# Substitutions in a nanobody against a Tn5 dimerisation domain-containing protein

The binder covers a mostly helical surface where aliphatic and aromatic side chains lie alongside a few charged ones. This surface belongs to a transposase Tn5 dimerisation domain-containing protein from the Terrabacteria group.

Target sequence: MRPEQPCSIALETDEWQALAAVHLQTTHLPRTPPSLRDAMRWIGQLGGFLARTGDGDPGVKVLWQGFQRLHNLTIMWRLARGT

Starting nanobody: QVQLQESGGGLVQAGGSLRLSCAASERLDLRYIVGWFRQGPGKEREFAAAISLILDTTYYADSVKGRFTISRDNDKNTVYLQMNSLKPDDTAVYYCAALRLPYGYDYSSPSSYAYWGQGTQVTVSS

Computed backbone of the complex, before any changes:
Amino acid sequence: MRPEQPCSIALETDEWQALAAVHLQTTHLPRTPPSLRDAMRWIGQLGGFLARTGDGDPGVKVLWQGFQRLHNLTIMWRLARGT
Amino acid sequence: QVQLQESGGGLVQAGGSLRLSCAASERLDLRYIVGWFRQGPGKEREFAAAISLILDTTYYADSVKGRFTISRDNDKNTVYLQMNSLKPDDTAVYYCAALRLPYGYDYSSPSSYAYWGQGTQVTVSS
């Protein structure tokens, strides 16, 4: 199903790298992008989604807030990499 | 820049069905929400239906729930509004619109949408 597809179908490389770095608290990133489901939940967490057991997937407003924050994180990620 | 073009409008008797299409000039990525709005004679433009491409979730105004179905083509350039059990009150110009996260989020508000089609007339006779 679509949730198991790589998040690269919806995110640029710099975006999912910044997202993963913040979520995993490391710059030693996985070689492949996380799933779309994981990425959407992580973006939701940036937007205030608690991601507790049984919470399901984030809604549109939470994703909107999360994408705004991800935009800023991606800017800083690019600066930190010297790109 | 996304350009949207509606088609499929026309004249239909009450109880009938129509299928509207919204063709986008380019592939809409998963961050898009596509909505259908309608404006009846002497009325304000109102929300009818929307689909979130990333959540694969559909939303409907109460006035159309159970009668209208929004869907998308697998090639991702076309969104449909299947309208069943049509009533004279459904007579309106139907507009396709698109917004892209995070530049807007309120799928029921016309002001959240950056891109609009020119509209297609649906007329339901009694």

All structures here are models, and the outcomes drawn from them are predicted, not measured. Each design modifies the best sequence so far, called the parent sequence. Nanobody numbering is sequential.

Initially, the binder's CDR1 loop pairs Arg31 with target Glu15, CDR2 rests against target Met40, Val60 and Leu63, and CDR3 covers target Trp64 and Phe67.

## Design 1: L30F, S52Q, P102E and Y105L

With these substitutions, the binder's predicted hold loosens greatly. In the parent, CDR3 residues Pro102 and Tyr105 both engage target Trp64, and Leu30 meets target Ile9 and Ala10. The variant cannot be placed reliably, so the cause is unresolved.

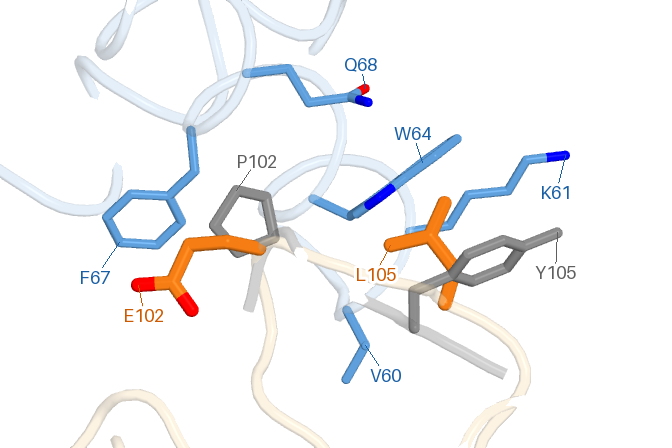
P102E and Y105L overlaid on the parent pose near target Trp64 and Phe67, with old side chains gray, new ones orange and target residues blue. In every panel, a dashed line is a polar contact in that particular model; a bond that most other predictions lack is treated as absent in the text.

## Design 2: L30P, L53M, L55I and D56E

This variant should bind about as avidly as the parent sequence, which is retained. Pro30 preserves the packing against target Ile9 and Ala10, while Ile55 in CDR2 keeps target Val60 but loses Gly59 and Leu63. Met53 and Glu56 make little or no contact.

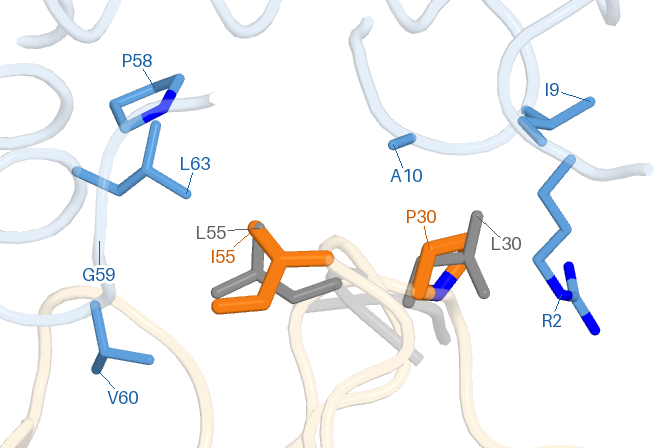
L55I and L30P beside target Ile9, Ala10 and Val60.

## Design 3: L101Y and Y105G

Once these CDR3 substitutions are made, the binder is predicted to bind more tightly. Tyr101 keeps target Trp64 and Phe67 and also reaches Leu63, whereas Gly105 gives up the packing on target Lys61 and Trp64. Either the larger ring or the freer backbone could be responsible. Both are carried forward.

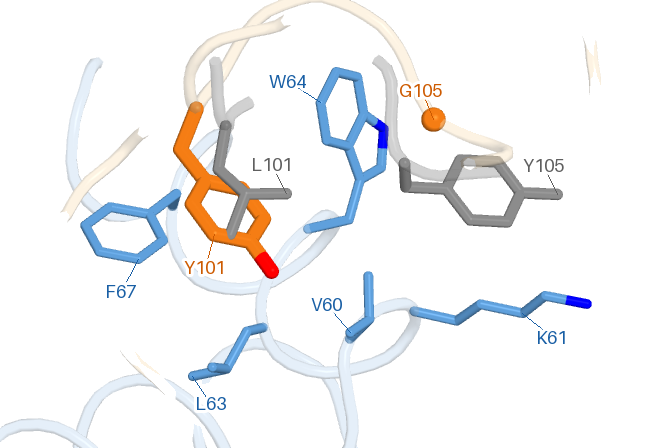
L101Y and Y105G beside target Leu63, Trp64 and Phe67.

## Design 4: S52F, I54L, R100K and Y101L

If you make these substitutions, predicted binding falls steeply. The parent's Ser52 only grazes target Val60, and a phenyl ring might crowd CDR2 there, but no dependable complex emerges to test this idea.

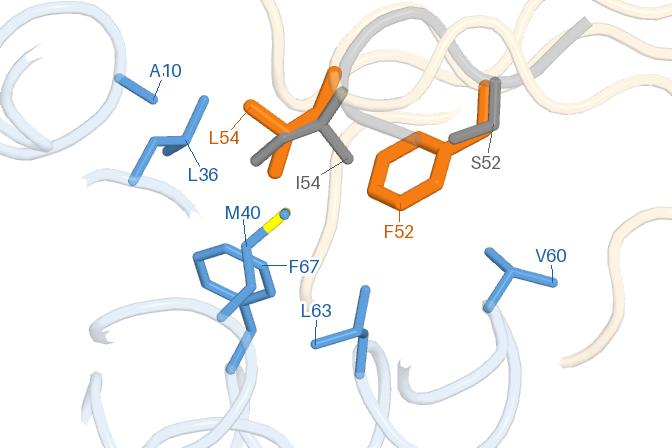
I54L and S52F near target Met40 and Val60.

## Design 5: Y103R

With Y103R, the modelled hold loosens. Tyr103 in CDR3 brushes target Trp64 and His71, while arginine brushes only Trp64. Such faint contacts do little to explain the loss.

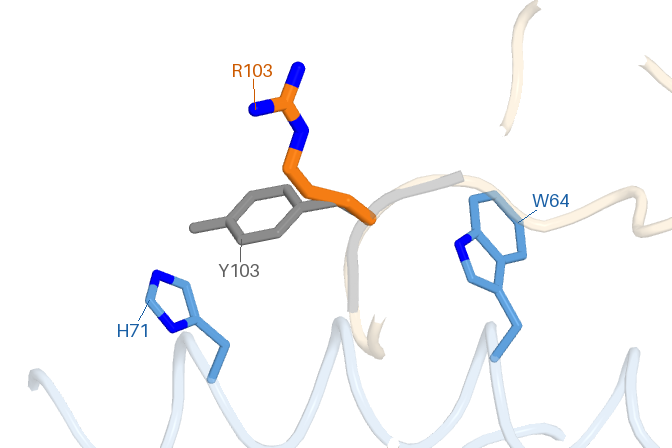
Y103R beside target Trp64 and His71.

## Design 6: R31E

The binder with R31E should bind far less avidly than the parent sequence. Arg31 forms a salt bridge with target Glu15 and lies against Phe67. The variant has no reliable placement, but glutamate presumably turns attraction into repulsion.

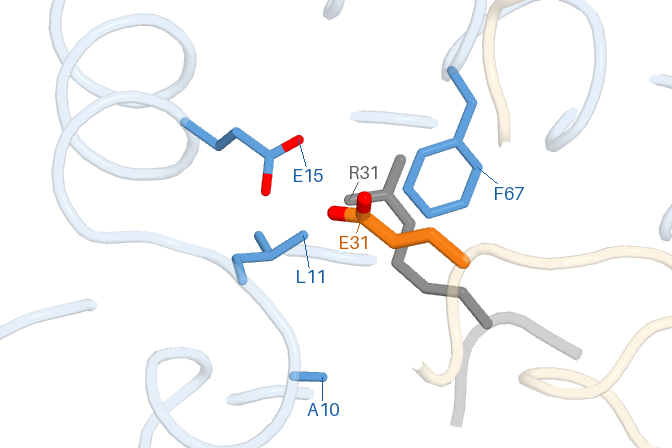
R31E near target Glu15 and Phe67.

## Design 7: D56I, L99F, Y103A and G105F

Once these substitutions are in place, the binder is expected to bind much more loosely. Ile56 settles against target Met1, and Phe105 against target Lys61 and Trp64, while binder positions 99 and 103 lose their light touch on Trp64. The added packing makes the size of the loss hard to explain.

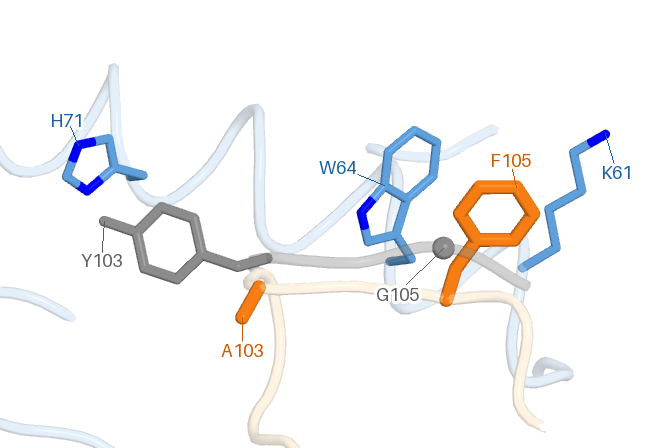
G105F and Y103A beside target Lys61, Trp64 and His71.

## Design 8: I54F and Y103R

If you make this pair, computed binding drops sharply, leaving no trustworthy complex. Y103R alone costs less, which suggests that a rigid phenyl ring fits poorly where Ile54 meets target Met40.

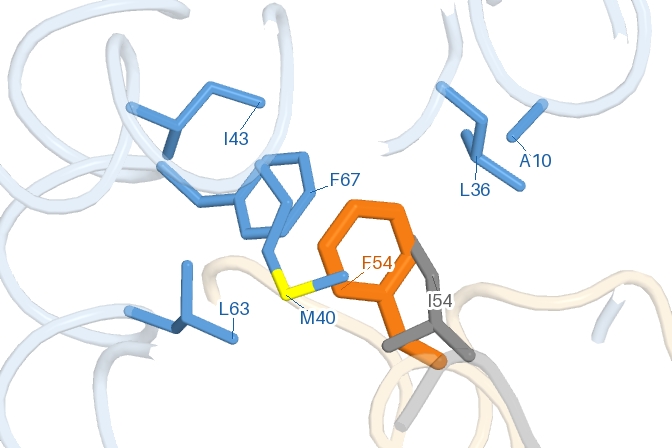
I54F near target Leu36, Met40 and Phe67.

## Design 9: I33F, I54L, Y101L and Y103R

With these substitutions, the predicted hold tightens greatly. In CDR1, Phe33 lies against target Val60 and Trp64, where isoleucine scarcely reaches Val60. In CDR2, Leu54 adds target Leu36 and Phe67 to Met40. Leu101 loses target Leu63 but keeps Trp64 and Phe67, and the backbone of Arg103 hydrogen-bonds to target Trp64 and Gln68. New hydrogen bonds also join Arg31 to the backbone of target Ala10, and the Gly105 backbone to target Trp64.

Fuller hydrophobic packing and a better-seated CDR3 probably act together. Every substitution except I33F has appeared in a poorer design, Y103R on its own, so context seems to matter and none earns sole credit. All four enter the parent sequence.

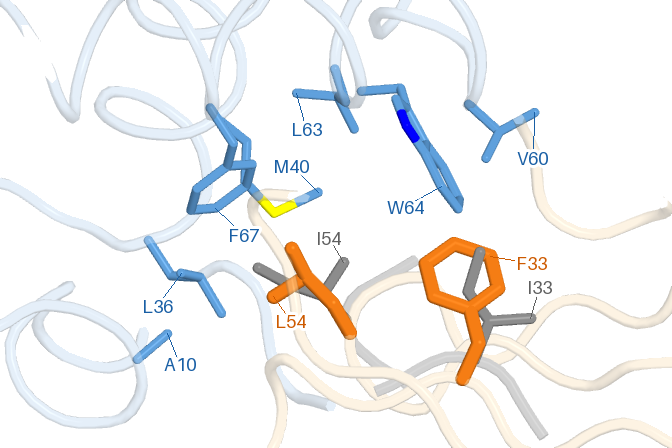
I54L and I33F beside target Leu36, Met40, Val60 and Trp64.

## Design 10: L99T and R103K

This variant should bind far less avidly than the new parent. Thr99 loses leucine's packing on target Trp64, and Lys103 lacks the backbone hydrogen bonds despite keeping the charge. Binder Phe33 also leaves Trp64, suggesting that the disturbance spreads beyond CDR3.

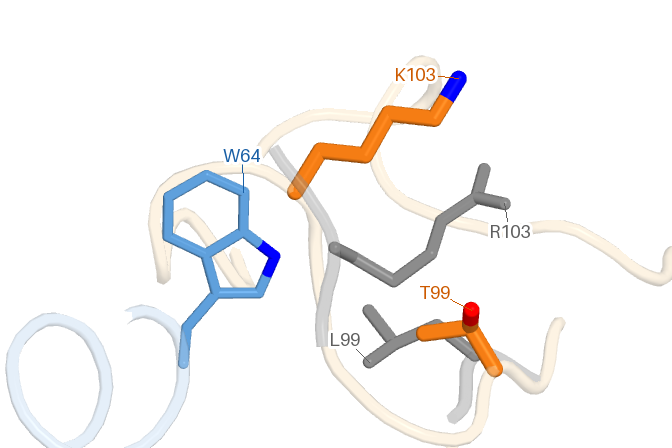
R103K and L99T at target Trp64, with the parent overlaid on the new pose.

## Design 11: R31P, Y59W, L99S and R103G

Once these changes are made, the binder is predicted to bind much more loosely. No convincing complex results. Losing Arg31's salt bridge to target Glu15 and Leu99's packing on target Trp64 are plausible causes, but they cannot be separated.

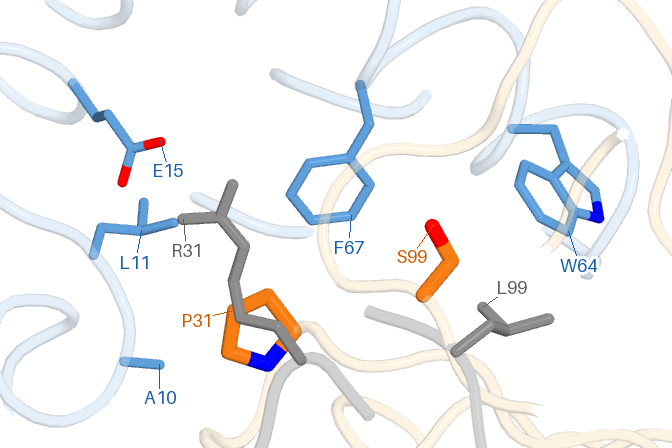
R31P and L99S near target Glu15, Trp64 and Phe67.

## Design 12: R103S and Y107G

If you make these CDR3 substitutions, expected binding goes down markedly. Ser103 lacks the backbone hydrogen bonds to target Trp64 and Gln68, and Gly107 removes a ring that covers target Val60 and Trp64. Either loss could matter.

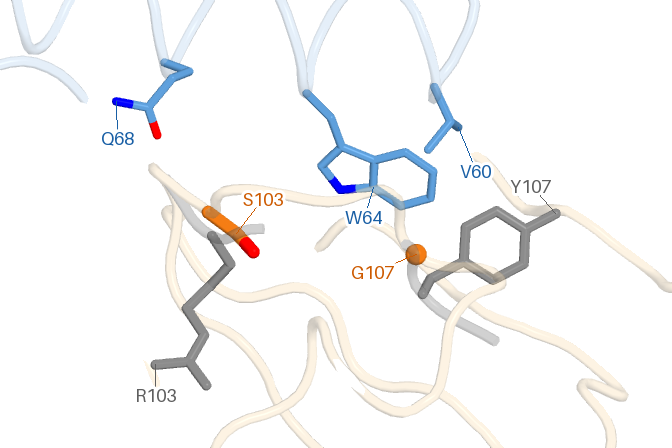
R103S and Y107G beside target Val60, Trp64 and Gln68.

## Design 13: R31E, Y59H, L101F and G105R

With these substitutions, the computed hold weakens severely. The binder sits differently: Glu31 meets target Val22 and Gln25, and Phe101 meets target Leu46 and Arg69. These contacts appear to be poor replacements for those at target Glu15, Trp64 and Phe67.

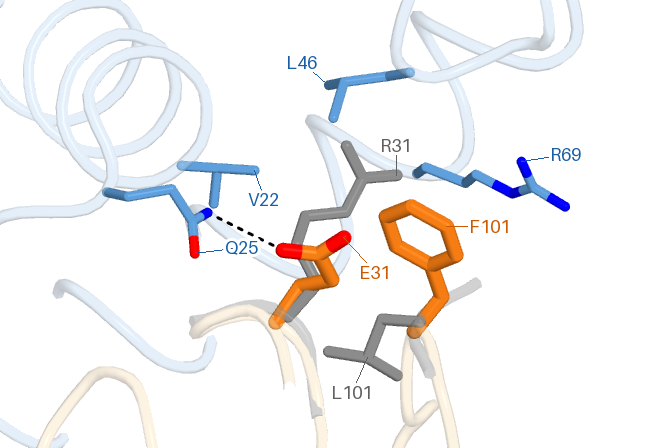
R31E and L101F beside target Val22, Gln25, Leu46 and Arg69, with the parent overlaid on the new pose.

## Design 14: D106F

The binder with D106F should bind more avidly than the parent sequence. Asp106 in CDR3 only skims target Trp64, whereas phenylalanine rests on Val60, Lys61 and Trp64. A ring probably suits these surfaces, including lysine's hydrocarbon stem, better than a carboxylate does. D106F is carried forward.

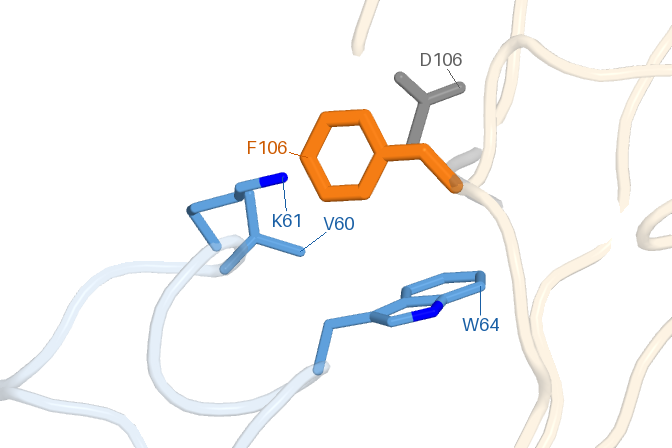
D106F beside target Val60, Lys61 and Trp64.

## Design 15: R31Y

Once R31Y is introduced, the binder is expected to bind far more loosely, and its placement becomes uncertain. Tyrosine offers bulk but cannot form the salt bridge to target Glu15. Together with R31E, this points to a need for arginine's charge and reach.

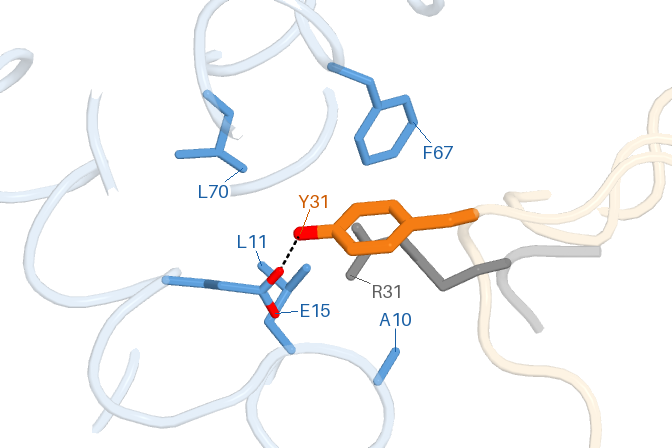
R31Y near target Ala10, Glu15 and Phe67.

## Design 16: F106L

If you make F106L, predicted binding goes down. Leucine keeps target Lys61 and Trp64 but misses Val60, so the breadth of the ring seems to matter as well as its hydrophobicity.

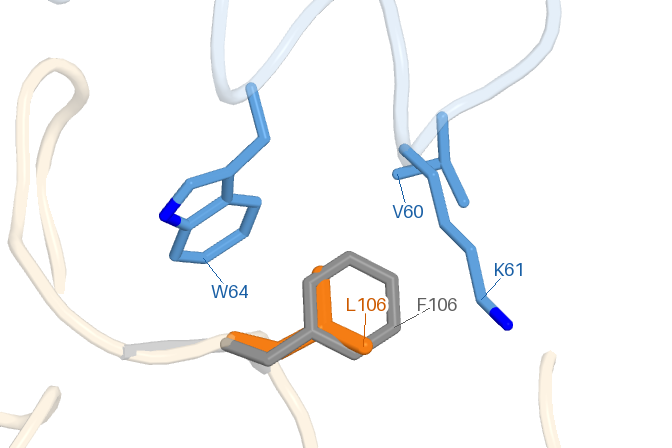
F106L beside target Val60, Lys61 and Trp64.

## Design 17: F33N

With F33N, the modelled hold loosens greatly. The small, polar asparagine loses target Val60 and hardly reaches Trp64. This isolated change suggests that Phe33's packing is a major support of the interface.

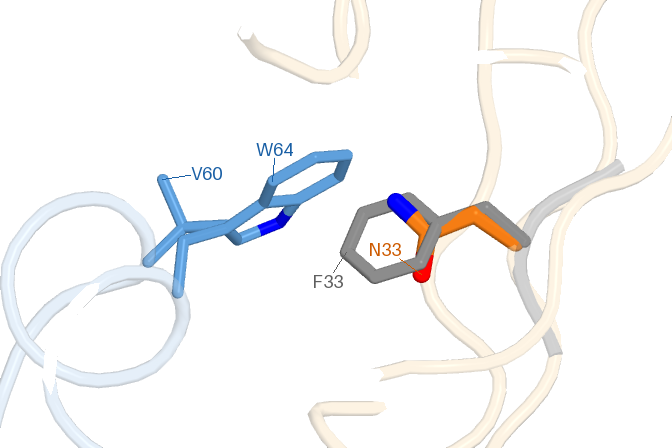
F33N beside target Val60 and Trp64.

## Design 18: L54V and F106L

This variant should bind far less avidly than the parent sequence, and it yields no dependable complex. The loss exceeds that of F106L alone, so valine is probably too short to span target Leu36, Met40 and Phe67 as Leu54 does.

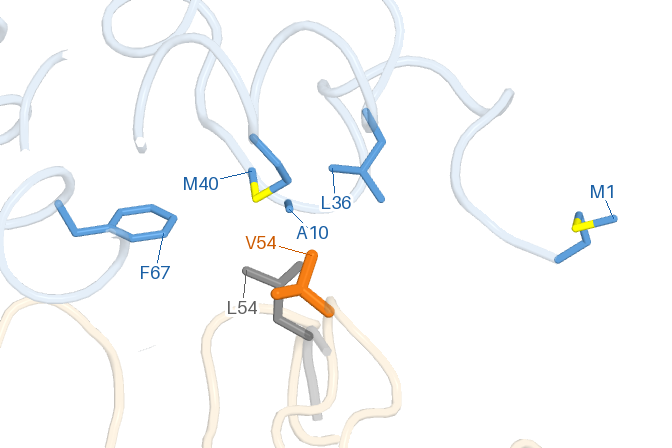
L54V near target Leu36, Met40 and Phe67.

## What the target wants from a binder

Design 14 is the best overall, with far better predicted binding than the start. It carries I33F, I54L, Y103R, Y105G and D106F, with position 101 returned to leucine.

Final sequence: QVQLQESGGGLVQAGGSLRLSCAASERLDLRYFVGWFRQGPGKEREFAAAISLLLDTTYYADSVKGRFTISRDNDKNTVYLQMNSLKPDDTAVYYCAALRLPRGGFYSSPSSYAYWGQGTQVTVSS

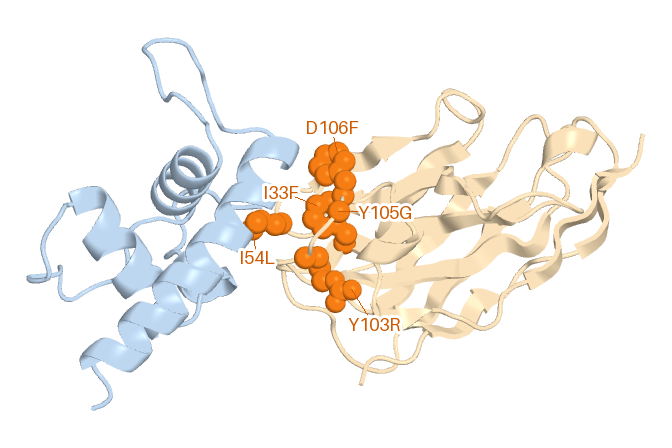
The final complex, with the target pale blue, the binder pale orange and side chains that differ from the start as orange spheres.

The predictions favor a binder that surrounds target Val60, Trp64 and Phe67 with nonpolar side chains: aromatic rings at binder positions 33, 106 and probably 107, leucine at 54 and, less certainly, leucines at 99 and 101. They also favor arginine at 31, paired with target Glu15, and a CDR3 whose backbone hydrogen-bonds to target Trp64 and Gln68, as it does with Arg103 and Gly105 in the final sequence.

They argue against replacing Arg31, putting a small polar residue at 33, shrinking Phe106 or, on evidence from combined substitutions, using valine or phenylalanine at 54. Binder positions 30, 53, 55 and 56 appear more tolerant, at least of the one set of changes tried together there.